# Nanobody replacements against RAD1 homolog

The target is RAD1 homolog (S. pombe), from Euacanthomorphacea: MPLSTQSQADDEQYVLVASLDNARNLSNILKAITFKDHAIFSATPNGLKVTVEDSKCLQANAFIQAEIFQEFTIRDDLVGFQVNLTVLLDCLNIFGGSTVPGVSTALRMCYKGYGYPLTLFLEEGGVVTVVNIWKFWKCSL

The starting nanobody, numbered sequentially along its chain: QVQLVESGGGLVQAGGSLRLSCAASGFTDDIDGMYWYRQAPGKEREWVAAIFGSGSSTEYADSVKGRFTISRDNAKNTVYLQMNSLKPEDTAVYYCYVQAYGGYWGQGTQVTVSA

The two are predicted to dock like this:
């Protein structure tokens, strides 16, 4: 059982904390709307909305009610940020998929705001993997 | 030094319009979300509007939907708030905000709406 003490100490630094017992629940939802590389994640006390838009021709929204998450807290009235869906899905597939049948990987997704990455805590069998996803799109010139 | 500077506030009669600006400087990474908040005398600061990404995603508080429009100039790191059909209850200091651990706030610009 993972220790909640470190998570609670870090919660005061986060503007968004969202956790799921099974990381695949998130990746399955995102796969259904990944027709562009980037999405907007926006969170209110009611839940997390993921928006993918292709110019003016197509928009897809996935909304995950706050009650679905094991933990869902936001510091402010609204939290919003851009996410590279391709990178996020790759991380969830690589680190959030169990190689042991019948075993799932828990996910805790945390965001600190400007200047910080989206942080994924992925736990399986007492091992926690920490993955940081930066929003540095400017690597393309 | 990170800085947010609001401008465009003033005195206006009810039903009137104002356009606020927030110029961001000193930020080394791209800002993918900018927010407007407001604080009326004796009240807590409340969220008004937000704009995310390159400007394609916007959100509004219920009290301003249909009257206020947030927009941004991607080249200038500047965010605008077009406020139409202003009401006396819109009287407040309006703040620009970039969401971060400690938060980045502007100095505020006063908007006063007279009856």
């Amino acid at each position: 059982m993972p220790l909640s003490t470190q998570s609670q100490a870090d919660d005061e630094q986060y503007v968004l904390v969202a956790s799921l017992d099974n990381a695949r629940n998130l990746s399955n939802i995102l796969k259904a709307i990944t027709f562009k590389d980037h999405a907007i994640f926006s969170a209110t006390p009611n839940g997390l909305k993921v928006t993918v838009e292709d110019s003016k021709c197509l928009q897809a929204n996935a909304f995950i009610q706050a009650e679905i998450f094991q933990e869902f807290t936001i510091r402010d009235d609204l939290v919003g940020f851009q996410v590279n869906l391709t990178v996020l899905l790759d991380c969830l597939n690589i680190f959030g998929g169990s190689t042991v049948p019948g075993v799932s990987t828990a996910l805790r997704m945390c965001y600190k705001g400007y200047g910080y990455p989206l942080t994924l805590f992925l736990e399986e069998g007492g091992v926690v993997t920490v993955v940081n996803i930066w929003k540095f799109w400017k690597c393309s010139l | 030094q990170v800085q947010l500077v609001e401008s465009g506030g003033g005195l206006v009669q009810a039903g009137g319009s104002l356009r606020l600006s927030c110029a961001a400087s000193g930020f080394t990474d791209d800002i993918d979300g900018m927010y407007w908040y407001r604080q009326a005398p004796g009240k807590e600061r409340e969220w008004v509007a937000a704009i995310f990404g390159s400007g394609s995603s916007t959100e509004y508080a219920d009290s301003v939907k249909g009257r206020f429009t947030i927009s941004r100039d991607n080249a200038k790191n500047t965010v605008y708030l077009q406020m139409n059909s202003l009401k006396p209850e819109d009287t407040a200091v309006y703040y620009c905000y970039v969401q971060a651990y400690g938060g980045y706030w502007g100095q505020g610009t006063q908007v006063t709406v007279s009856a």

All structures and binding effects here come from computation, not from measurement.

## The loops facing the target

How does S56Y + Y101Q, in CDR2 and CDR3, compare with the starting baseline?

Prediction: The candidate underperforms in silico. Y56 reaches target I40, T51 and E53, whereas serine only grazed E53. Q101 trades tyrosine's contacts with target Q13, R75 and K112 for a backbone hydrogen bond to Y114. The pose shifts, and binder F27, T28 and D29 lose contacts with target Y114. That loss may outweigh the gains, though neither replacement can be singled out.

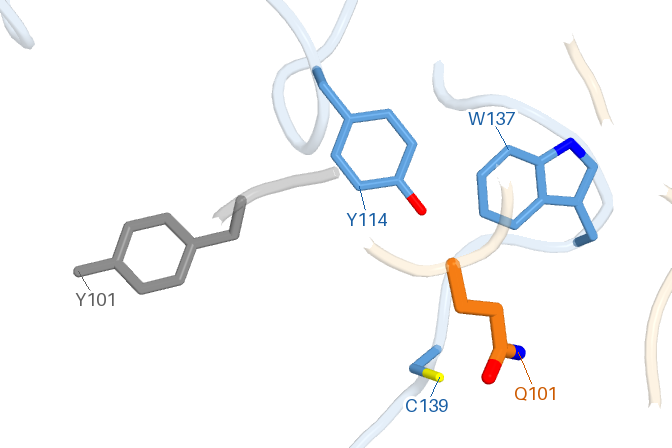
Y101Q near target Y114 and W137, with the old binder laid onto the new pose, the old side chain gray, the new one orange and target residues blue. Only one of the repeated predictions is pictured each time, with dashes for its possible hydrogen bonds; a bond that most other predictions lack is treated as absent in the text.

What does D32E + E59Y do in CDR1 and CDR2?

Prediction: Predicted affinity is much lower, and no reliable pose emerges. Binder D32 had packed against target F81 and Q82, hydrogen-bonded to the Q82 backbone and formed a salt bridge with K135. Binder E59 had paired with target K49. Lengthening one acid and removing the other could disturb either site.

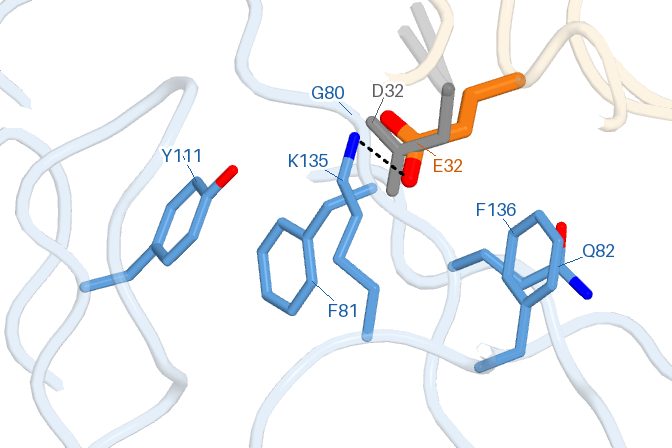
D32E with target F81, Q82 and K135.

What follows from reversing a CDR1 charge with D29R?

Prediction: Predicted affinity is about the same, so the baseline stays. Like aspartate, arginine packs on target Y114 and hydrogen-bonds to it through the backbone, which any of these side chains could allow. Nearby, binder CDR3 contacts with target R75 rearrange.

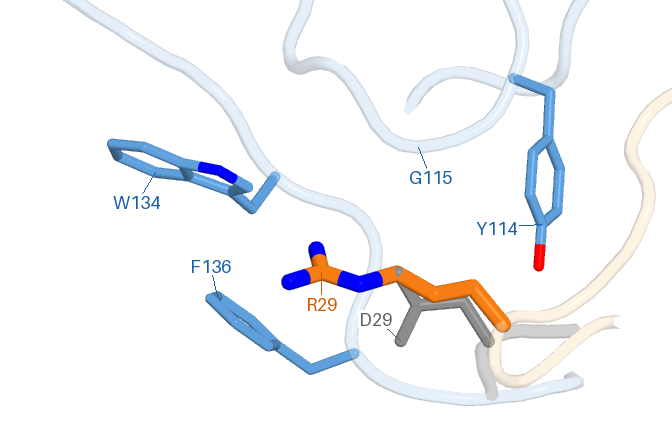
D29R with target Y114 and F136.

## CDR1 and CDR3 at the rim

How does the neighboring replacement D30L fare?

Prediction: Predicted affinity increases, and this candidate becomes the baseline. D30 packed on target W137 and hydrogen-bonded to it, while L30 only brushes Q82, Y114 and W137. The contacts do not explain the gain. Possibly a nonpolar side chain is easier to keep beside aromatic rings than a charge that must shed water.

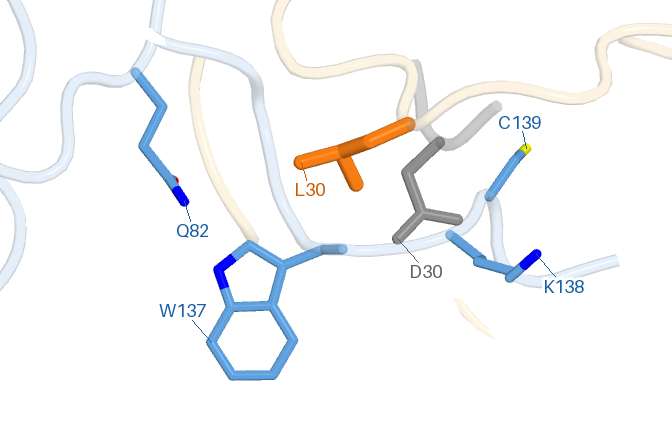
D30L with target Q82 and W137.

What happens with Y101R in CDR3?

Prediction: Predicted affinity is essentially unchanged, and the replacement is set aside. Tyrosine lay against target E12, Q13 and R75. Arginine hydrogen-bonds to Q13, packs on Q13 and Y116, bonds to R75 through its backbone and keeps the backbone pairing with K112. The exchange appears to be an even one.

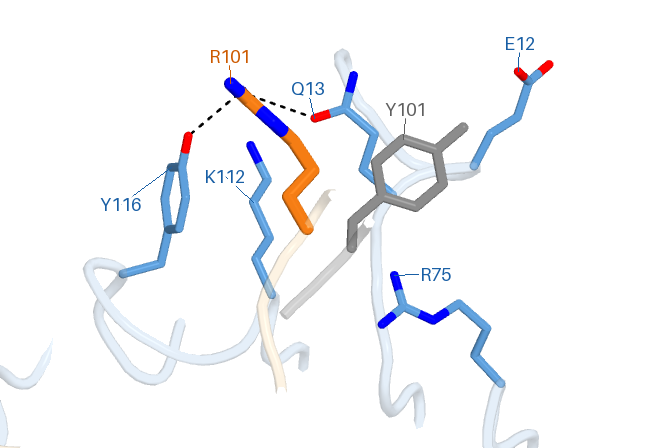
Y101R with target Q13, R75, K112 and Y116.

What does D29R do now that L30 is its neighbor?

Prediction: Predicted affinity decreases sharply. D29 rested on target Y114, but the arginine candidate has no dependable pose. This replacement was neutral beside D30, so its effect depends on context. Perhaps the loop can spare one of these two acids but not both.

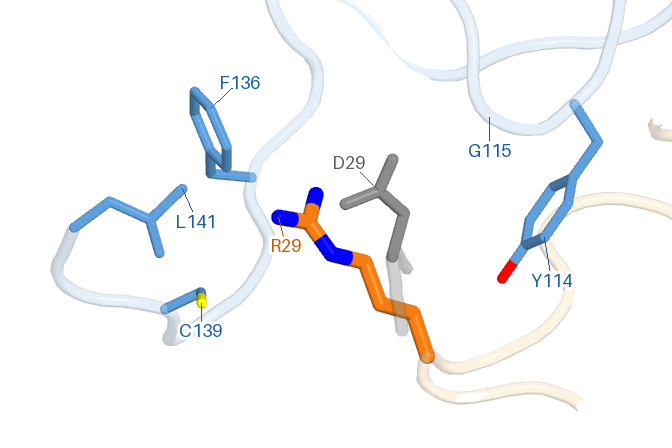
D29R with target Y114 and F136.

How does S57H + Y101R, in CDR2 and CDR3, compare?

Prediction: The pair outperforms the baseline in silico, and both replacements are carried forward. H57 keeps serine's packing on target I40 and extends it to T51. R101 bonds through its backbone to target R75 and K112 and packs on K112 and Y116, despite the like charge of K112. Since Y101R alone was neutral, the gain points to histidine covering more of the strand surface, at least in R101's company.

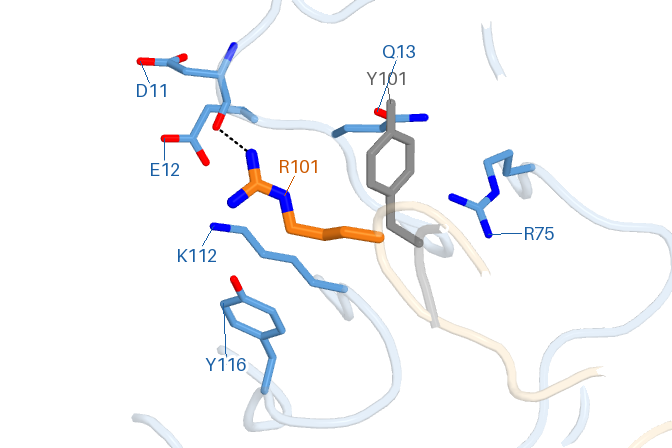
Y101R with target E12, R75, K112 and Y116.

What is the effect of D29R alongside L30, H57 and R101?

Prediction: The candidate underperforms by a wide margin in silico. The model again cannot place the binder with confidence, whereas D29 had kept its packing and backbone bond at target Y114. The changes in the other loops evidently do not make up for this charge reversal.

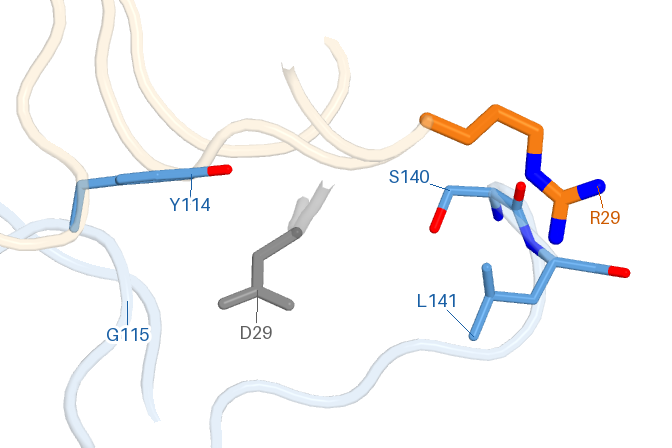
D29R laid onto the earlier design's pose, with target Y114 and G115.

What if L30D restores the original CDR1 residue?

Prediction: Predicted affinity is far lower. In this baseline L30 packs on target W137, and with aspartate no convincing pose is found. Both directions of the exchange thus favor leucine, consistent with a preference for nonpolar contact. The starting design did dock with D30, however, so the severity depends on the rest of the binder.

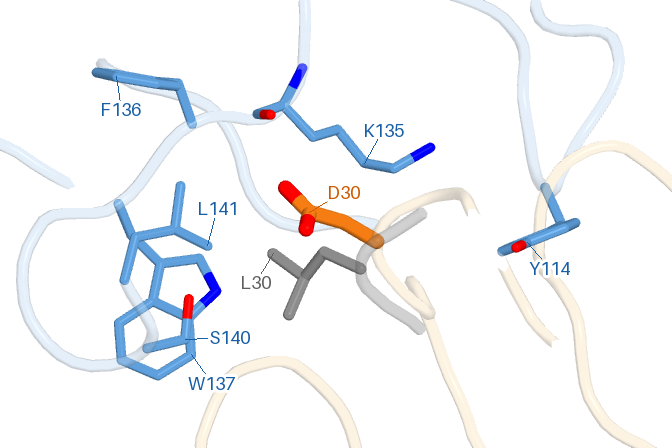
L30D laid onto the earlier design's pose, with target Y114, F136 and W137.

## The strand face around target I40 and G80

What comes of enlarging a CDR2 ring with F52W?

Prediction: Predicted affinity decreases greatly, and the docking becomes uncertain. F52 lay across target I40, L78 and G80. Glycine has no side chain, so a ring can come close to the strand there, but tryptophan's double ring may be too wide for the space.

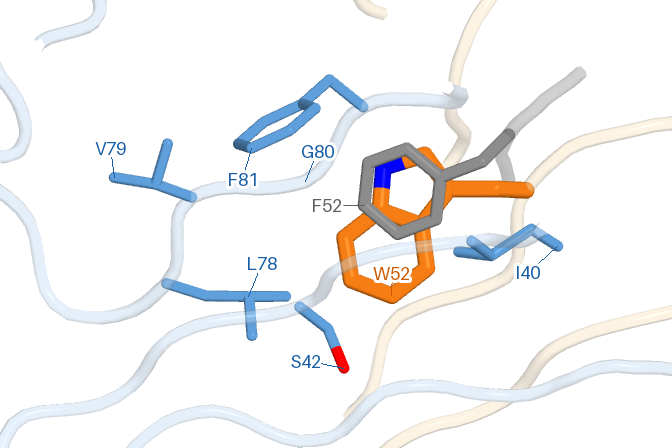
F52W with target I40, L78 and G80.

How does CDR1 respond to F27M + Y35V?

Prediction: Predicted affinity is lower. M27 packs on target Y114 as phenylalanine did. V35 makes no lasting contact, whereas tyrosine packed on target L78 and hydrogen-bonded to the G80 backbone. Binder Q99 picks up a bond to that backbone but leaves target V15. Losing tyrosine's reach and hydroxyl is the likelier cause, though the replacements are not tested separately.

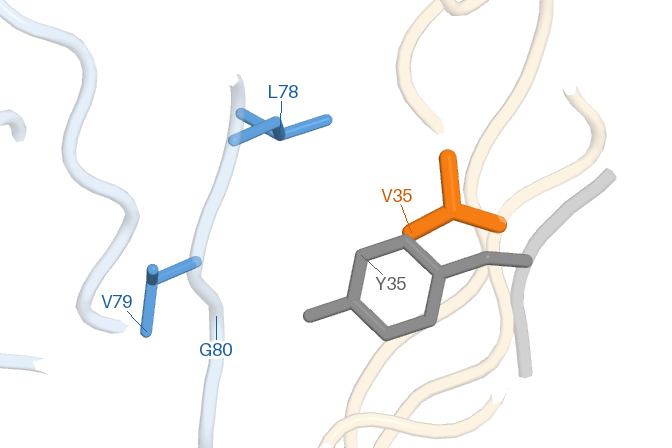
Y35V with target L78, V79 and G80.

What does S56N do in CDR2?

Prediction: The candidate is level with the baseline in silico and is not kept. Serine skimmed target E53 and K56, and asparagine skims only E53. Elsewhere, binder L30 moves from target W137 to F136. A small polar residue at 56 probably remains mostly in water and contributes little.

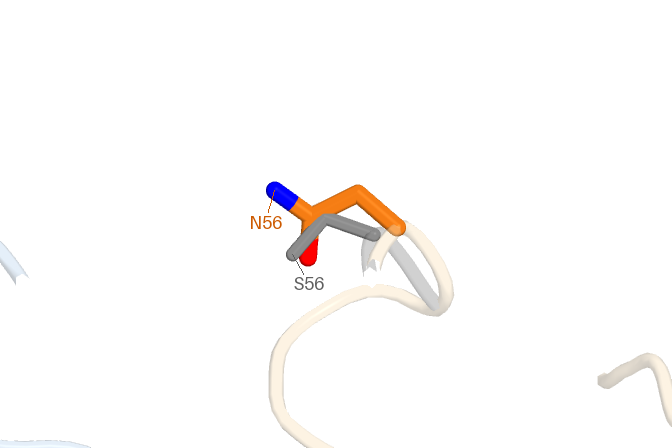
S56N, with no target residue close enough to be drawn.

What is the effect of adding a methyl group to CDR2 with G53A?

Prediction: Predicted affinity is much lower, with no trustworthy pose. G53 made only glancing contact with target I40 and Q82, so lost contacts hardly explain the result. Glycine may permit a backbone turn that alanine strains, or there may be no room for the methyl.

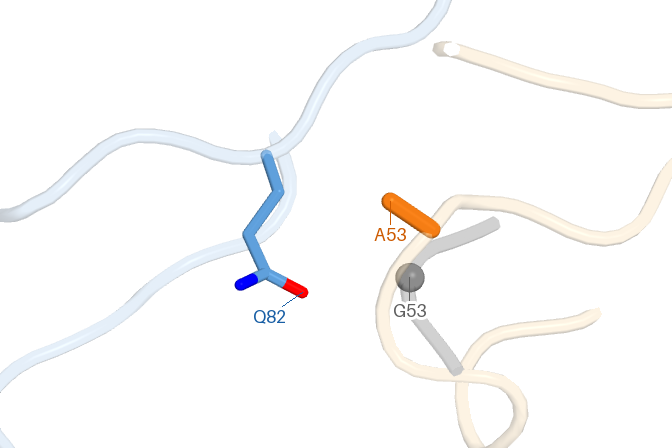
G53A laid onto the earlier design's pose, with target Q82.

## CDR1 between target Y114 and G80

How does the small, neutral replacement D29S fare?

Prediction: It underperforms heavily in silico. D29's packing and backbone bond at target Y114 give way to an unresolved pose. Serine is neither bulky nor positive, so arginine's size and charge cannot be the whole explanation at this position. Aspartate itself seems to matter in the designs carrying L30.

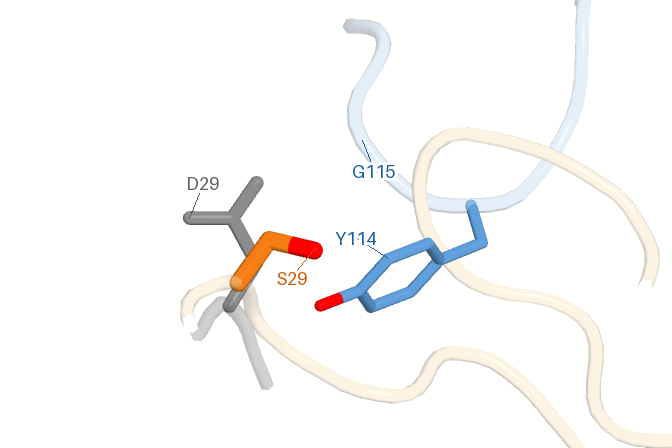
D29S laid onto the earlier design's pose, with target Y114 and G115.

What happens when I31F puts a ring into CDR1?

Prediction: Predicted affinity decreases steeply. I31 packed on target Y114, while F31 lies on W137, which binder L30 no longer contacts. Binder D29 loses its packing on target Y114. Binder D32 gains bonds to target Y111 and K135 but loses its bond to the Q82 backbone. The ring appears to rearrange the loop at its neighbors' expense.

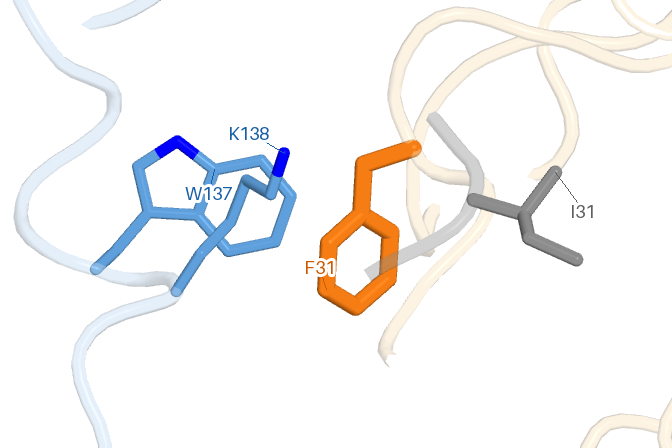
I31F with target W137 and K138, the old binder laid onto the new pose.

What does the nonpolar replacement D32I do in the same loop?

Prediction: Predicted affinity is far lower, and the binder finds no credible pose. D32 packed on target F81 and Q82 and hydrogen-bonded to the Q82 backbone, which isoleucine's side chain cannot do. Together with the earlier D32E pair, this suggests a need for a short polar group, although only the isoleucine is tested alone.

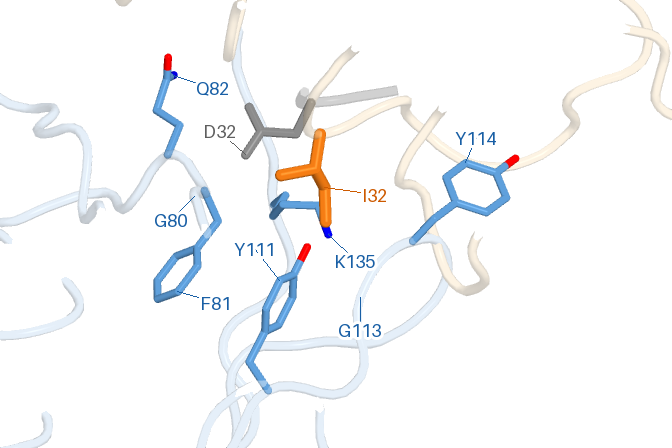
D32I laid onto the earlier design's pose, with target F81, Q82 and K135.

What about G33V, one position along?

Prediction: Predicted affinity is higher, and V33 joins the baseline. Glycine had no persistent contact, whereas valine packs on target G80, plausibly filling a gap over the strand. Binder F52 shifts from target L78 toward Q82, and binder E59 also leaves L78. Binder D29 gains a salt bridge with target K138, which may add to the benefit.

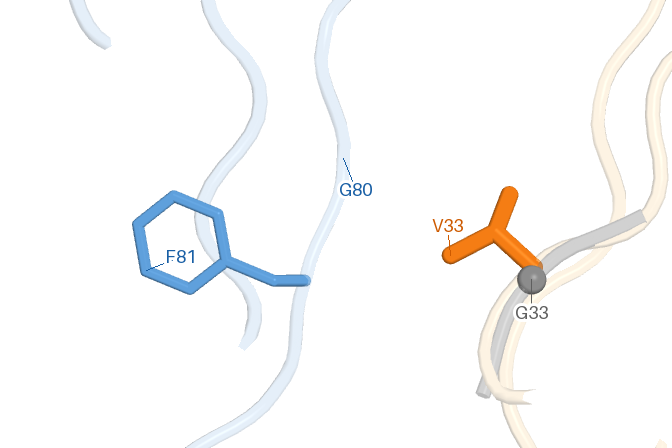
G33V with target G80 and F81.

How does V33T + F52L, in CDR1 and CDR2, compare?

Prediction: The pair underperforms in silico and is dropped. T33 exchanges valine's packing on target G80 for a hydrogen bond to its backbone. L52 still covers target I40 and G80 but misses Q82, which phenylalanine reached. Reduced nonpolar coverage may cost more than the new bond returns, but the two effects cannot be separated.

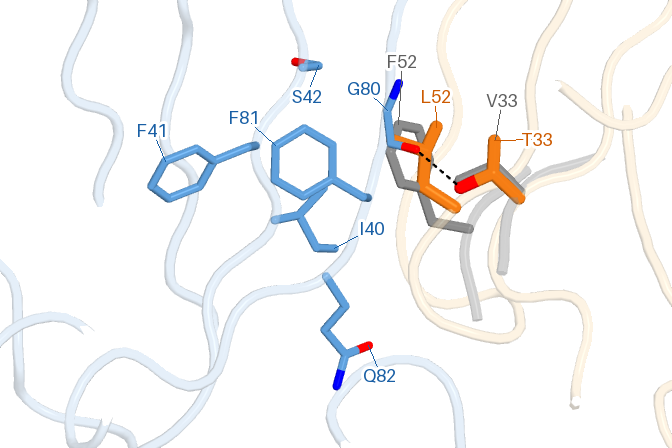
V33T + F52L with target I40, G80 and Q82.

## The whole interface

The best design carries D30L + G33V + S57H + Y101R. Its modelled interface is confident, and its predicted affinity is far higher than that of the start.

Its sequence is: QVQLVESGGGLVQAGGSLRLSCAASGFTDLIDVMYWYRQAPGKEREWVAAIFGSGSHTEYADSVKGRFTISRDNAKNTVYLQMNSLKPEDTAVYYCYVQARGGYWGQGTQVTVSA

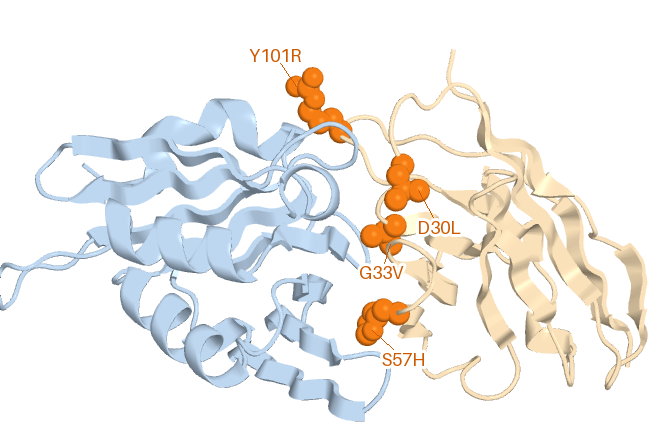
The final complex, with the target pale blue, the binder pale orange and side chains that differ from the start as orange spheres.

On the target's strand face, the predictions favor close, well-sized packing: binder V33 over target G80, F52 across I40, G80 and Q82, and H57 on I40 and T51. Binder Y35 supplies both a ring for target L78 and a hydroxyl for the G80 backbone.

Around target Y114 and W137, they favor nonpolar L30 flanked by short acids in CDR1. Binder D29 lies on target Y114 and pairs with K138, while D32 bonds to Q82 and pairs with K135. Binder E59 similarly meets target K49.

Binder Y97 and Q99 hydrogen-bond to the target's R75–L78 loop, and framework Y37 and W47 pack against it, though none of these is varied. Binder position 101 accepts tyrosine or arginine, both keeping the backbone pairing with target K112, and position 56 accepts serine or asparagine.

The predictions disfavor extra bulk at binder positions 31, 52 and 53, isoleucine at 32, a return to aspartate at 30, and arginine or serine at 29 once L30 is present.